The site on the phosphocarrier protein HPr from Negativicutes posed a problem of mixed chemistry. Its strands and a short loop placed threonines, lysines and glutamates beside a few aliphatic side chains, so a binder had to cover nonpolar surface while leaving polar groups with partners or access to water.

The target sequence was: MEALVTIINKSGVHARPAAMLAQMGRRYTSKITYTAKGITADGKNIIPIINLGLSCGTQVLITAEGDDEQEAIKALSELVNNRFGEHQ

The starting binder, a nanobody, was: QVQLVESGGGLVQPGGSLRLSCVDSRSILSSYYVNWYRQAPGKERELVAALRTSGGTAYADSVKGRFTISRDNAKNTVYLQMRDLKPEDTAVYYCNLHNPDRPGPGPWGQGTQVTVSS

A model of the two together, with the target as the first chain:
């Protein structure tokens, strides 16, 4: 299952948002990846997520493949769309 | 040595259609994530369509309903069918491959020019 989302928090995906994505992703059994800027990153590991350089305005494709893929996509998309709980 | 080749670009009038092709003589494309990007002059590359190994697809909102990504496994070819083309679709279109089992950067092709002239 796939979702194309845009990073909307002003600070982008630095260490804290990357940790939130990796930690959330580890709750699911599905294989999770992020694709942006011609790079695909493991969605359960903080370092590859940080290295994508997902700044505000960046498109990222979330891919989840497994039995809980729908739940995973929903949870991860909501984190992005809720600005990782950041006010801006 | 670049093995990934896009083709099918050209000059077309608004409302027209083109079909882009992506081939790679070394890779079995059904085993890869295949992404189509485009880059207009003075702009960053943007993702327009993606095909996953499951057959799942994703499209940018700007092309949804007009562009269709597909794969012909017998020809080891991925297509981007573009319909109802608009001047804002003018760009160089790139195919980009990612191995889902080896995360990281994937190769780019040389690109194919699409020009929609009013």
């Amino acid at each position: 299952m796939e979702a194309l989302v845009t990073i909307i928090n002003k600070s982008g995906v630095h260490a804290r948002p990357a940790a939130m994505l990796a930690q959330m992703g580890r709750r699911y059994t599905s294989k999770i990846t992020y694709t942006a800027k011609g790079i695909t990153a493991d969605g359960k590991n903080i370092i590859p997520i940080i290295n994508l350089g997902l700044s505000c305005g960046t498109q990222v494709l979330i891919t989840a493949e497994g039995d809980d893929e729908q739940e995973a996509i929903k949870a991860l998309s909501e984190l992005v769309n809720n600005r990782f709980g950041e006010h801006q | 040595q670049v093995q990934l080749v896009e083709s099918g670009g050209g000059l077309v009038q608004p409302g027209g259609s083109l079909r882009l092709s992506c081939v790679d003589s070394r890779s079995i494309l059904s085993s890869y994530y295949v992404n189509w990007y485009r880059q207009a002059p003075g702009k960053e590359r943007e993702l327009v369509a993606a095909l996953r190994t499951s057959g799942g697809t994703a499209y940018a909102d700007s092309v949804k309903g007009r562009f269709t990504i597909s794969r012909d496994n017998a020809k080891n070819t991925v297509y981007l069918q573009m319909r109802d083309l608009k001047p804002e679709d003018t760009a160089v279109y790139y195919c980009n491959l990612h191995n889902p089992d080896r995360p990281g950067p994937g190769p780019w092709g040389q690109g194919t020019q699409v020009t929609v002239s009013s």

Residues were numbered sequentially along each chain, not by an antibody scheme. Every effect reported rests on a model's rating of a predicted interface, so structures and outcomes alike were computed, not measured. Each mutant was made from, and compared with, the best design so far, called the parent.

With Y33W+G56P+H98P included, the binder was predicted to fall far short of the parent. Binder Tyr33 had rested on target Thr40, while His98 had covered target Gly38, Ile39 and Thr40 and hydrogen-bonded to the Gly38 backbone and Thr40. Binder Gly56 had only grazed target Glu2. The mutant could not be placed reliably. Proline cannot reproduce histidine's side-chain hydrogen bonds, but the bulkier tryptophan or a stiffened CDR2 may also have contributed.

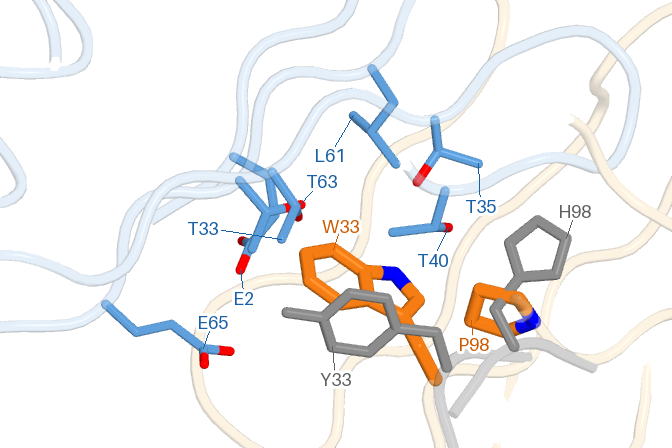
Y33W and H98P on the parent's pose, with old side chains gray, new ones orange and target residues, including Thr33, Thr35 and Thr40, blue. In every panel, a dashed line is a polar contact in that particular model; the text follows the consensus of the predictions, so the two can differ.

The predicted affinity of Y33D+H98T+R102E was higher than the parent's, and this mutant became the new parent. Binder Asp33 gave up the tyrosine's contact with target Thr40, Thr98 traded the histidine's loop contacts for packing against target Thr35, and position 102 made no lasting contact before or after. Elsewhere, binder Tyr37 gained packing and a backbone-directed hydrogen bond at target Lys37, and binder Ala50 replaced Leu47 and Ala58 against target Leu61. The binder appeared to have reseated, although no single swap could be credited.

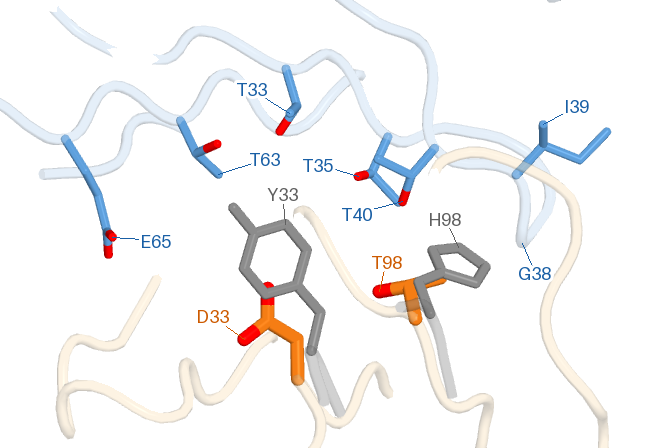
H98T and Y33D beside target Thr33, Thr35, Gly38, Ile39 and Thr40.

The modelled grip of T98N+P103S+G104A on the target loosened greatly, leaving no dependable pose. In the parent, binder Thr98 had lain against target Thr35, Pro103 had skimmed target Thr40 to Asp42, and Gly104 had paired its backbone with that of target Thr40. Replacing a proline and a glycine together plausibly changed the CDR3 shape that supported this pairing.

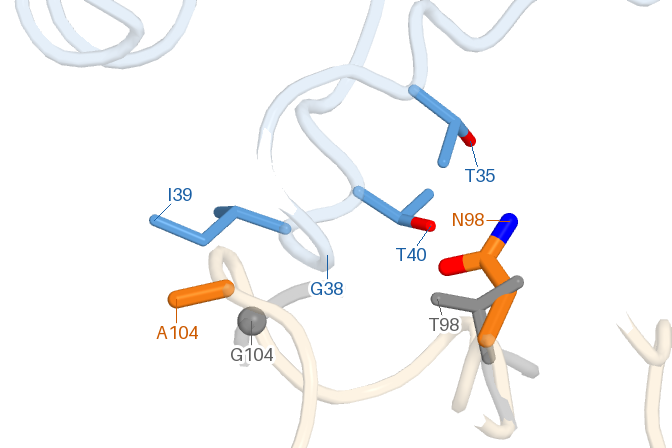
T98N and G104A on the parent's pose, near target Thr35, Gly38, Ile39 and Thr40.

P100F was predicted to be highly detrimental to binding relative to the parent. Binder Pro100 had hydrogen-bonded through its backbone to target Lys31, and the mutant's placement was uncertain. Phenylalanine retains the backbone carbonyl, so the loss suggested that the proline ring helped orient it, or that the aromatic group did not fit.

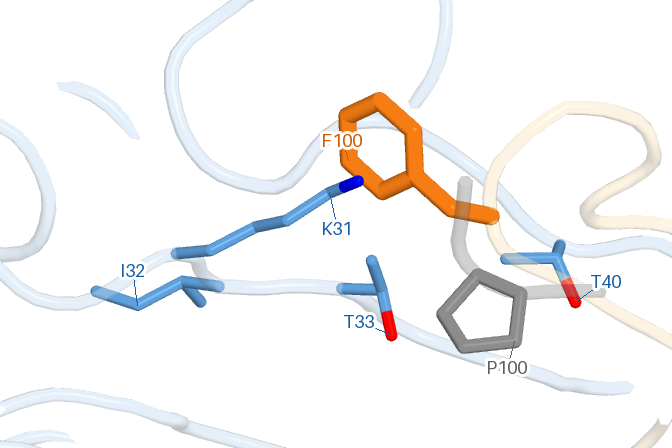
P100F on the parent's pose, near target Lys31, Ile32, Thr33 and Thr40.

The computed effect of G104V on binding was strongly negative. The backbone bond from binder Gly104 to target Thr40 disappeared, and valine merely brushed target Gly38 and Ile39. Binder Tyr37 lost its hold on target Lys37, as did Ala50 on target Leu61. New contacts from binder Leu47, Ala58 and Thr98 to target Gln59, Glu2 and Ile39, respectively, did not compensate. A side chain here probably hindered the close approach of the backbones.

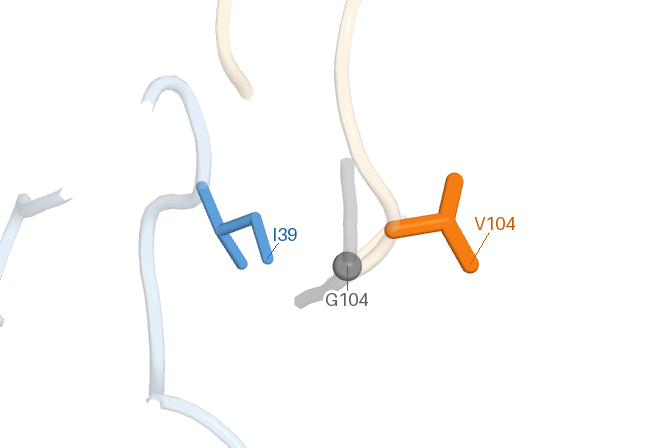
G104V beside target Ile39, with the parent laid onto the mutant's pose.

When G104S was assessed, the binder was predicted to underperform the parent by a wide margin. No credible pose remained in which to look for the backbone bond to target Thr40. Since small, polar serine failed as valine had, binder position 104 seemed to need glycine's compactness or its unusual backbone freedom.

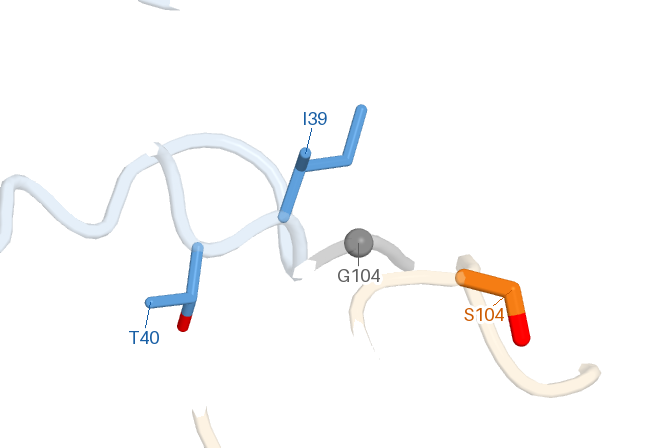
G104S on the parent's pose, near target Ile39 and Thr40.

As long as it carried R52N, the binder was expected to trail the parent badly. Binder Arg52 had lain against target Glu2 and Thr63 and formed salt bridges with Glu2 and Glu65, whereas the mutant had no well-defined placement. Asparagine is shorter and neutral, and probably lacked both the reach and the charge suited to this acidic patch.

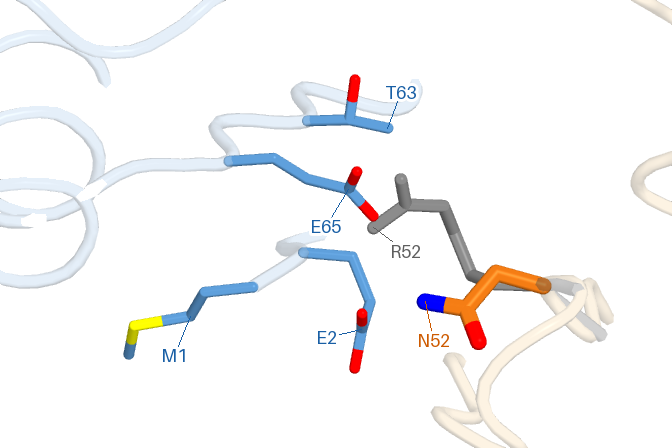
R52N on the parent's pose, near target Met1, Glu2, Thr63 and Glu65.

For S54G+T98S+P100N, modelled affinity appeared far lower than the parent's, and the complex was left unresolved. Binder Ser54 had only bordered target Glu65, but Thr98 had contacted target Thr35 and Pro100 had bonded to target Lys31. Losing the threonine methyl or the proline's constraint could each have mattered.

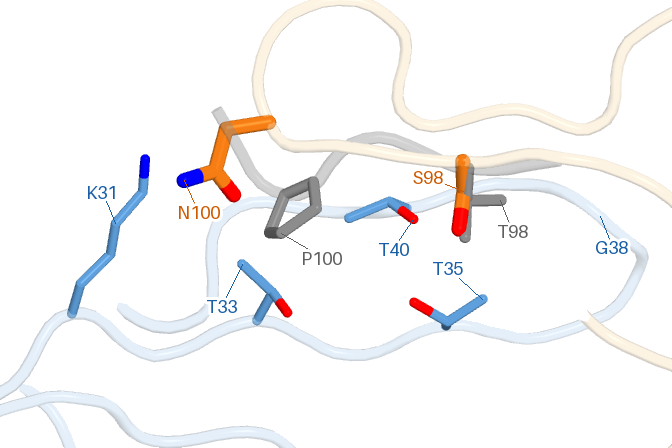
P100N and T98S on the parent's pose, near target Lys31, Thr33, Thr35 and Thr40.

The predicted hold of R52F+S54A+G56S on the target weakened sharply, and no trustworthy pose emerged. Binder Ser54 and Gly56 had made only glancing contact with target Glu65 and Glu2. Phenylalanine offered bulk at binder position 52 but could not pair with those glutamates, consistent with a need for positive charge, although the accompanying swaps were not tested separately.

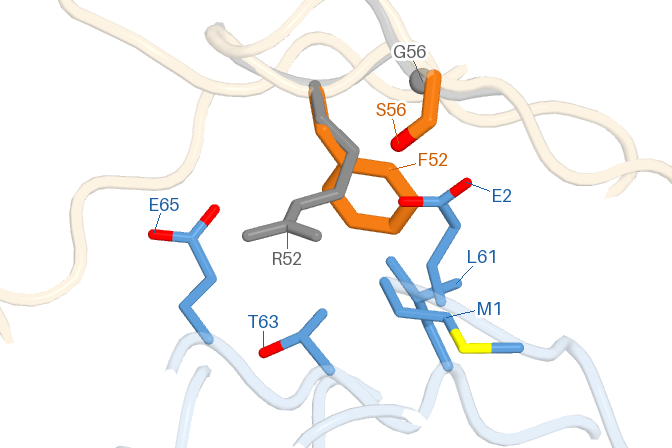
R52F and G56S on the parent's pose, near target Glu2, Leu61, Thr63 and Glu65.

S31L+D33Y+R52S was likely, on the prediction, to be very harmful to binding. Neither Ser31 nor Asp33 of the binder had held a steady contact, while Arg52 had bridged target Glu2 and Glu65. The mutant could not be positioned with confidence. Removal of the arginine was the simplest explanation, and the individual effects of the other swaps could not be read.

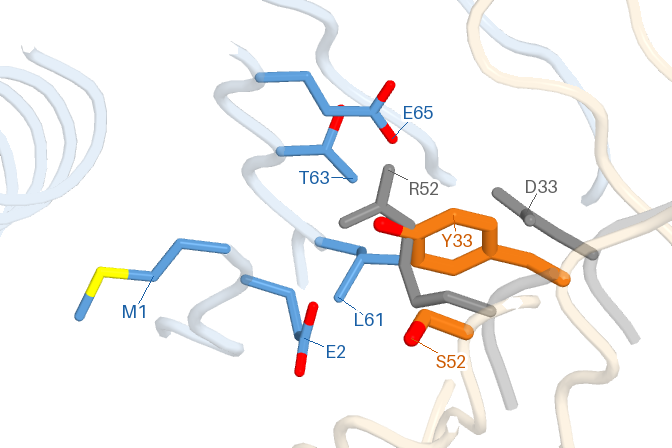
R52S and D33Y with target Glu2, Leu61, Thr63 and Glu65.

Y59H+T98I+P105F had a large negative effect on computed binding and gave no reliable complex. Binder Tyr59 had grazed target Leu4, Thr98 had met target Thr35, and Pro105 had lightly touched target Gly38 and Ile39. Larger hydrophobic groups may have crowded CDR3 against the target loop, but these modest contacts did not identify a cause.

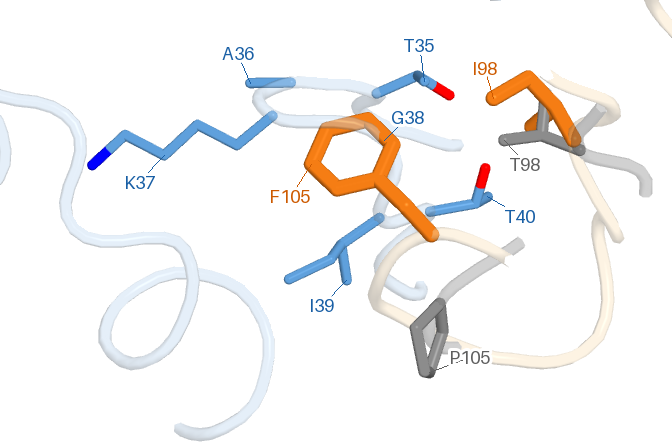
T98I and P105F on the parent's pose, along target Thr35 to Thr40.

On assessment, N35D+N99D+D101L performed far below the parent in the prediction, with its pose in doubt. Leucine removed the charge through which binder Asp101 had paired with target Lys31. Binder Asn35 had sat at the edge of target Thr35 and Leu61, and Asn99 beside target Thr40, so the new carboxylates may also have been costly to shield from water.

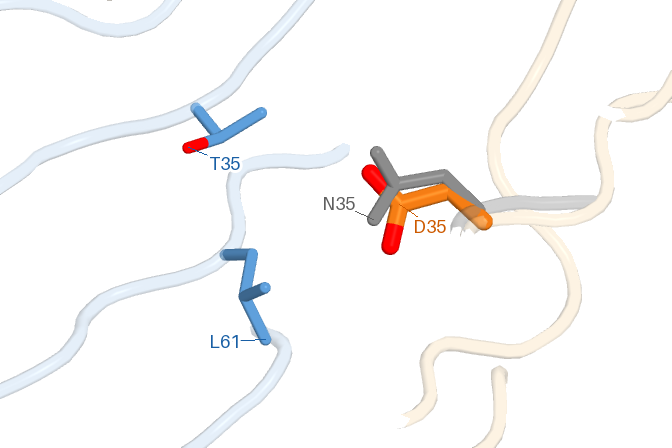
N35D on the parent's pose, near target Thr35 and Leu61.

With S54D+N96G+P100V in place, the binder was expected to bind much less well than the parent, and its contacts could not be assigned. Binder Ser54 and Asn96 had lightly touched target Glu65 and Gly38, respectively. Aspartate may have repelled that glutamate, while valine replaced the proline whose backbone had engaged target Lys31.

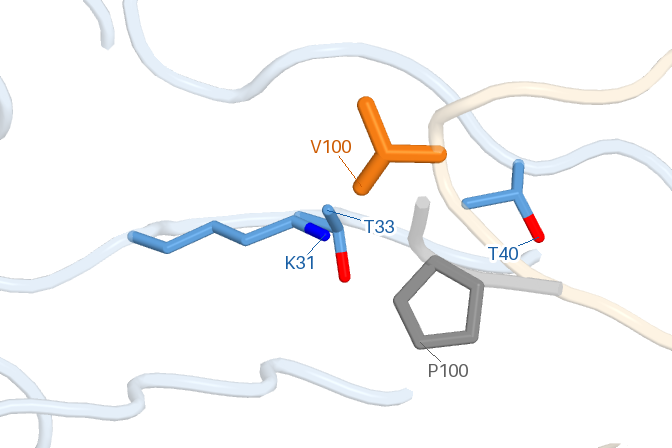
P100V with target Lys31, Thr33 and Thr40.

The computed affinity of G56S+P100R+P103V seemed much lower than the parent's, and no convincing pose was found. Binder Gly56 and Pro103 had been marginal contacts, unlike Pro100. Removing both prolines could have slackened CDR3, and arginine would have brought a like charge toward target Lys31.

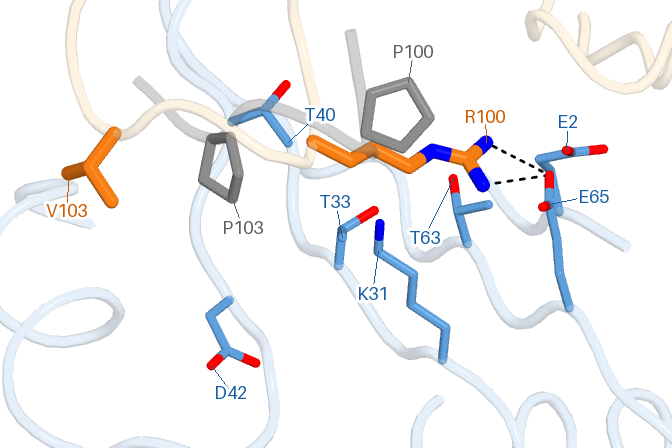
P100R and P103V with target residues including Lys31, Thr33, Thr40 and Asp42.

The grip of T98Y+P103N+G106L loosened severely in the model, leaving the arrangement undetermined. Binder Gly106 had paired backbones with target Gly38, Thr98 had rested on target Thr35, and Pro103 had been peripheral. Leucine and tyrosine probably demanded more room than this close approach allowed.

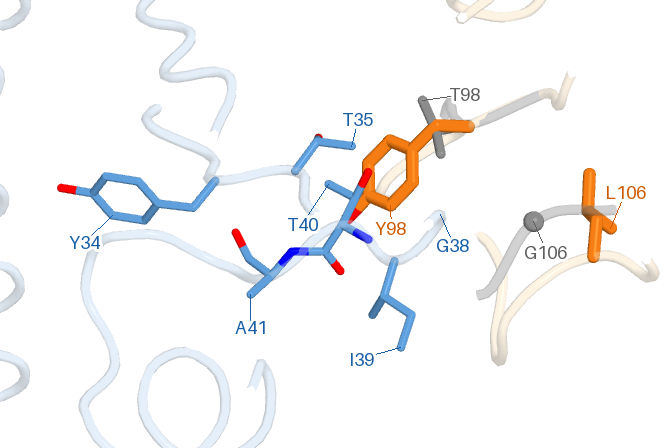
T98Y and G106L on the parent's pose, near target Thr35, Gly38, Ile39 and Thr40.

D33Y was predicted to be beneficial for binding, and this reversion was carried forward as the parent. Where binder Asp33 had made no stable contact, tyrosine hydrogen-bonded to target Thr33 and lay against Thr40. Binder Leu47 and Ala58 returned to target Leu61 in place of Ala50, and the Leu47 backbone bonded to target Gln59, although binder Arg52 lost its salt bridge to target Glu2. A ring tipped with a hydroxyl apparently suited this threonine-rich surface. The result also suggested that the earlier gain had come despite Y33D, and that D33Y had not caused the failure of S31L+D33Y+R52S.

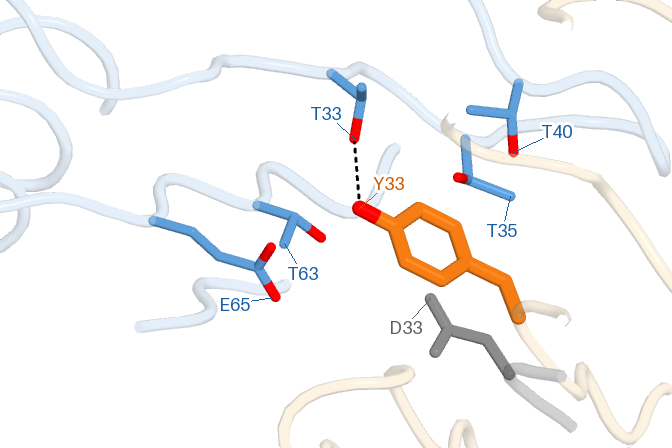
D33Y with target Thr33, Thr35, Thr40, Thr63 and Glu65.

The effect of Y59L+N96Q+G106K on predicted binding was heavily negative. Binder Leu59 lost a faint contact with target Leu4, Gln96 kept the asparagine's packing against target Gly38, and Lys106 forfeited the glycine's backbone bond to that residue. Binder Tyr33 switched its hydrogen bond from target Thr33 to Glu65, Tyr37 lost its bond to target Lys37, and Thr98 left target Ile39. Added packing by binder Tyr33 and Pro100 against target Thr33 did not offset this. Disrupted backbone pairing was a plausible cause, though not an isolated one.

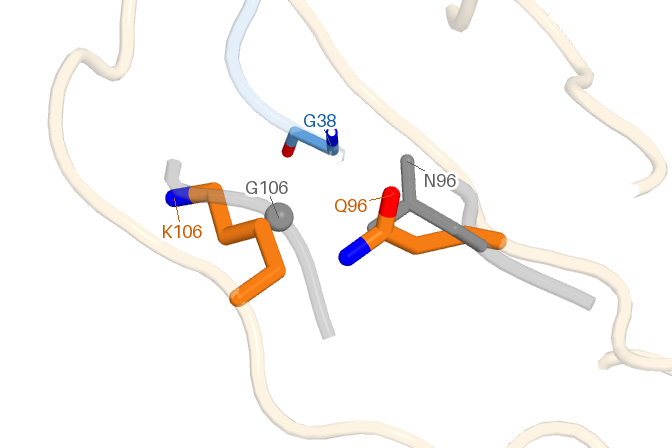
N96Q and G106K beside target Gly38.

The best design overall differed from the start by H98T+R102E, and its confidently modelled interface was predicted to bind far better.

Its sequence was: QVQLVESGGGLVQPGGSLRLSCVDSRSILSSYYVNWYRQAPGKERELVAALRTSGGTAYADSVKGRFTISRDNAKNTVYLQMRDLKPEDTAVYYCNLTNPDEPGPGPWGQGTQVTVSS

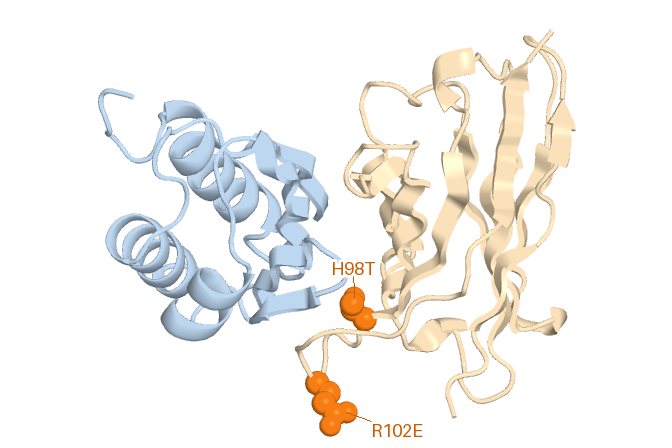
The whole final complex, with the target pale blue, the binder pale orange and the H98T and R102E side chains as orange spheres.

Taken together, the predictions favored a binder whose CDR3 ran closely along target Gly38 to Thr40, with binder Gly104 and Gly106 supplying backbone hydrogen bonds. Binder Thr98 offered a small polar side chain against target Ile39 and Thr40, although its benefit was never separated from that of Glu102. Target Lys31 was met by the backbone of binder Pro100 and the carboxylate of Asp101. The threonine-rich surface favored tyrosine over aspartate at binder position 33, and the region around target Glu2, Thr63 and Glu65 favored long, cationic Arg52, with binder Ser54 bonding to Glu65. Binder Tyr37 and Trp108 covered target Lys37 and Gly38, while binder Leu47 and Ala58 met target Leu61, though these binder positions were never varied.

The clearest things to avoid, by these predictions, were a side chain at binder position 104, an aromatic replacement for Pro100 and a short, neutral replacement for Arg52. Combined swaps argued less directly against other substitutions of Pro100, bulk at positions 98 and 106, and loss of the charge on Asp101.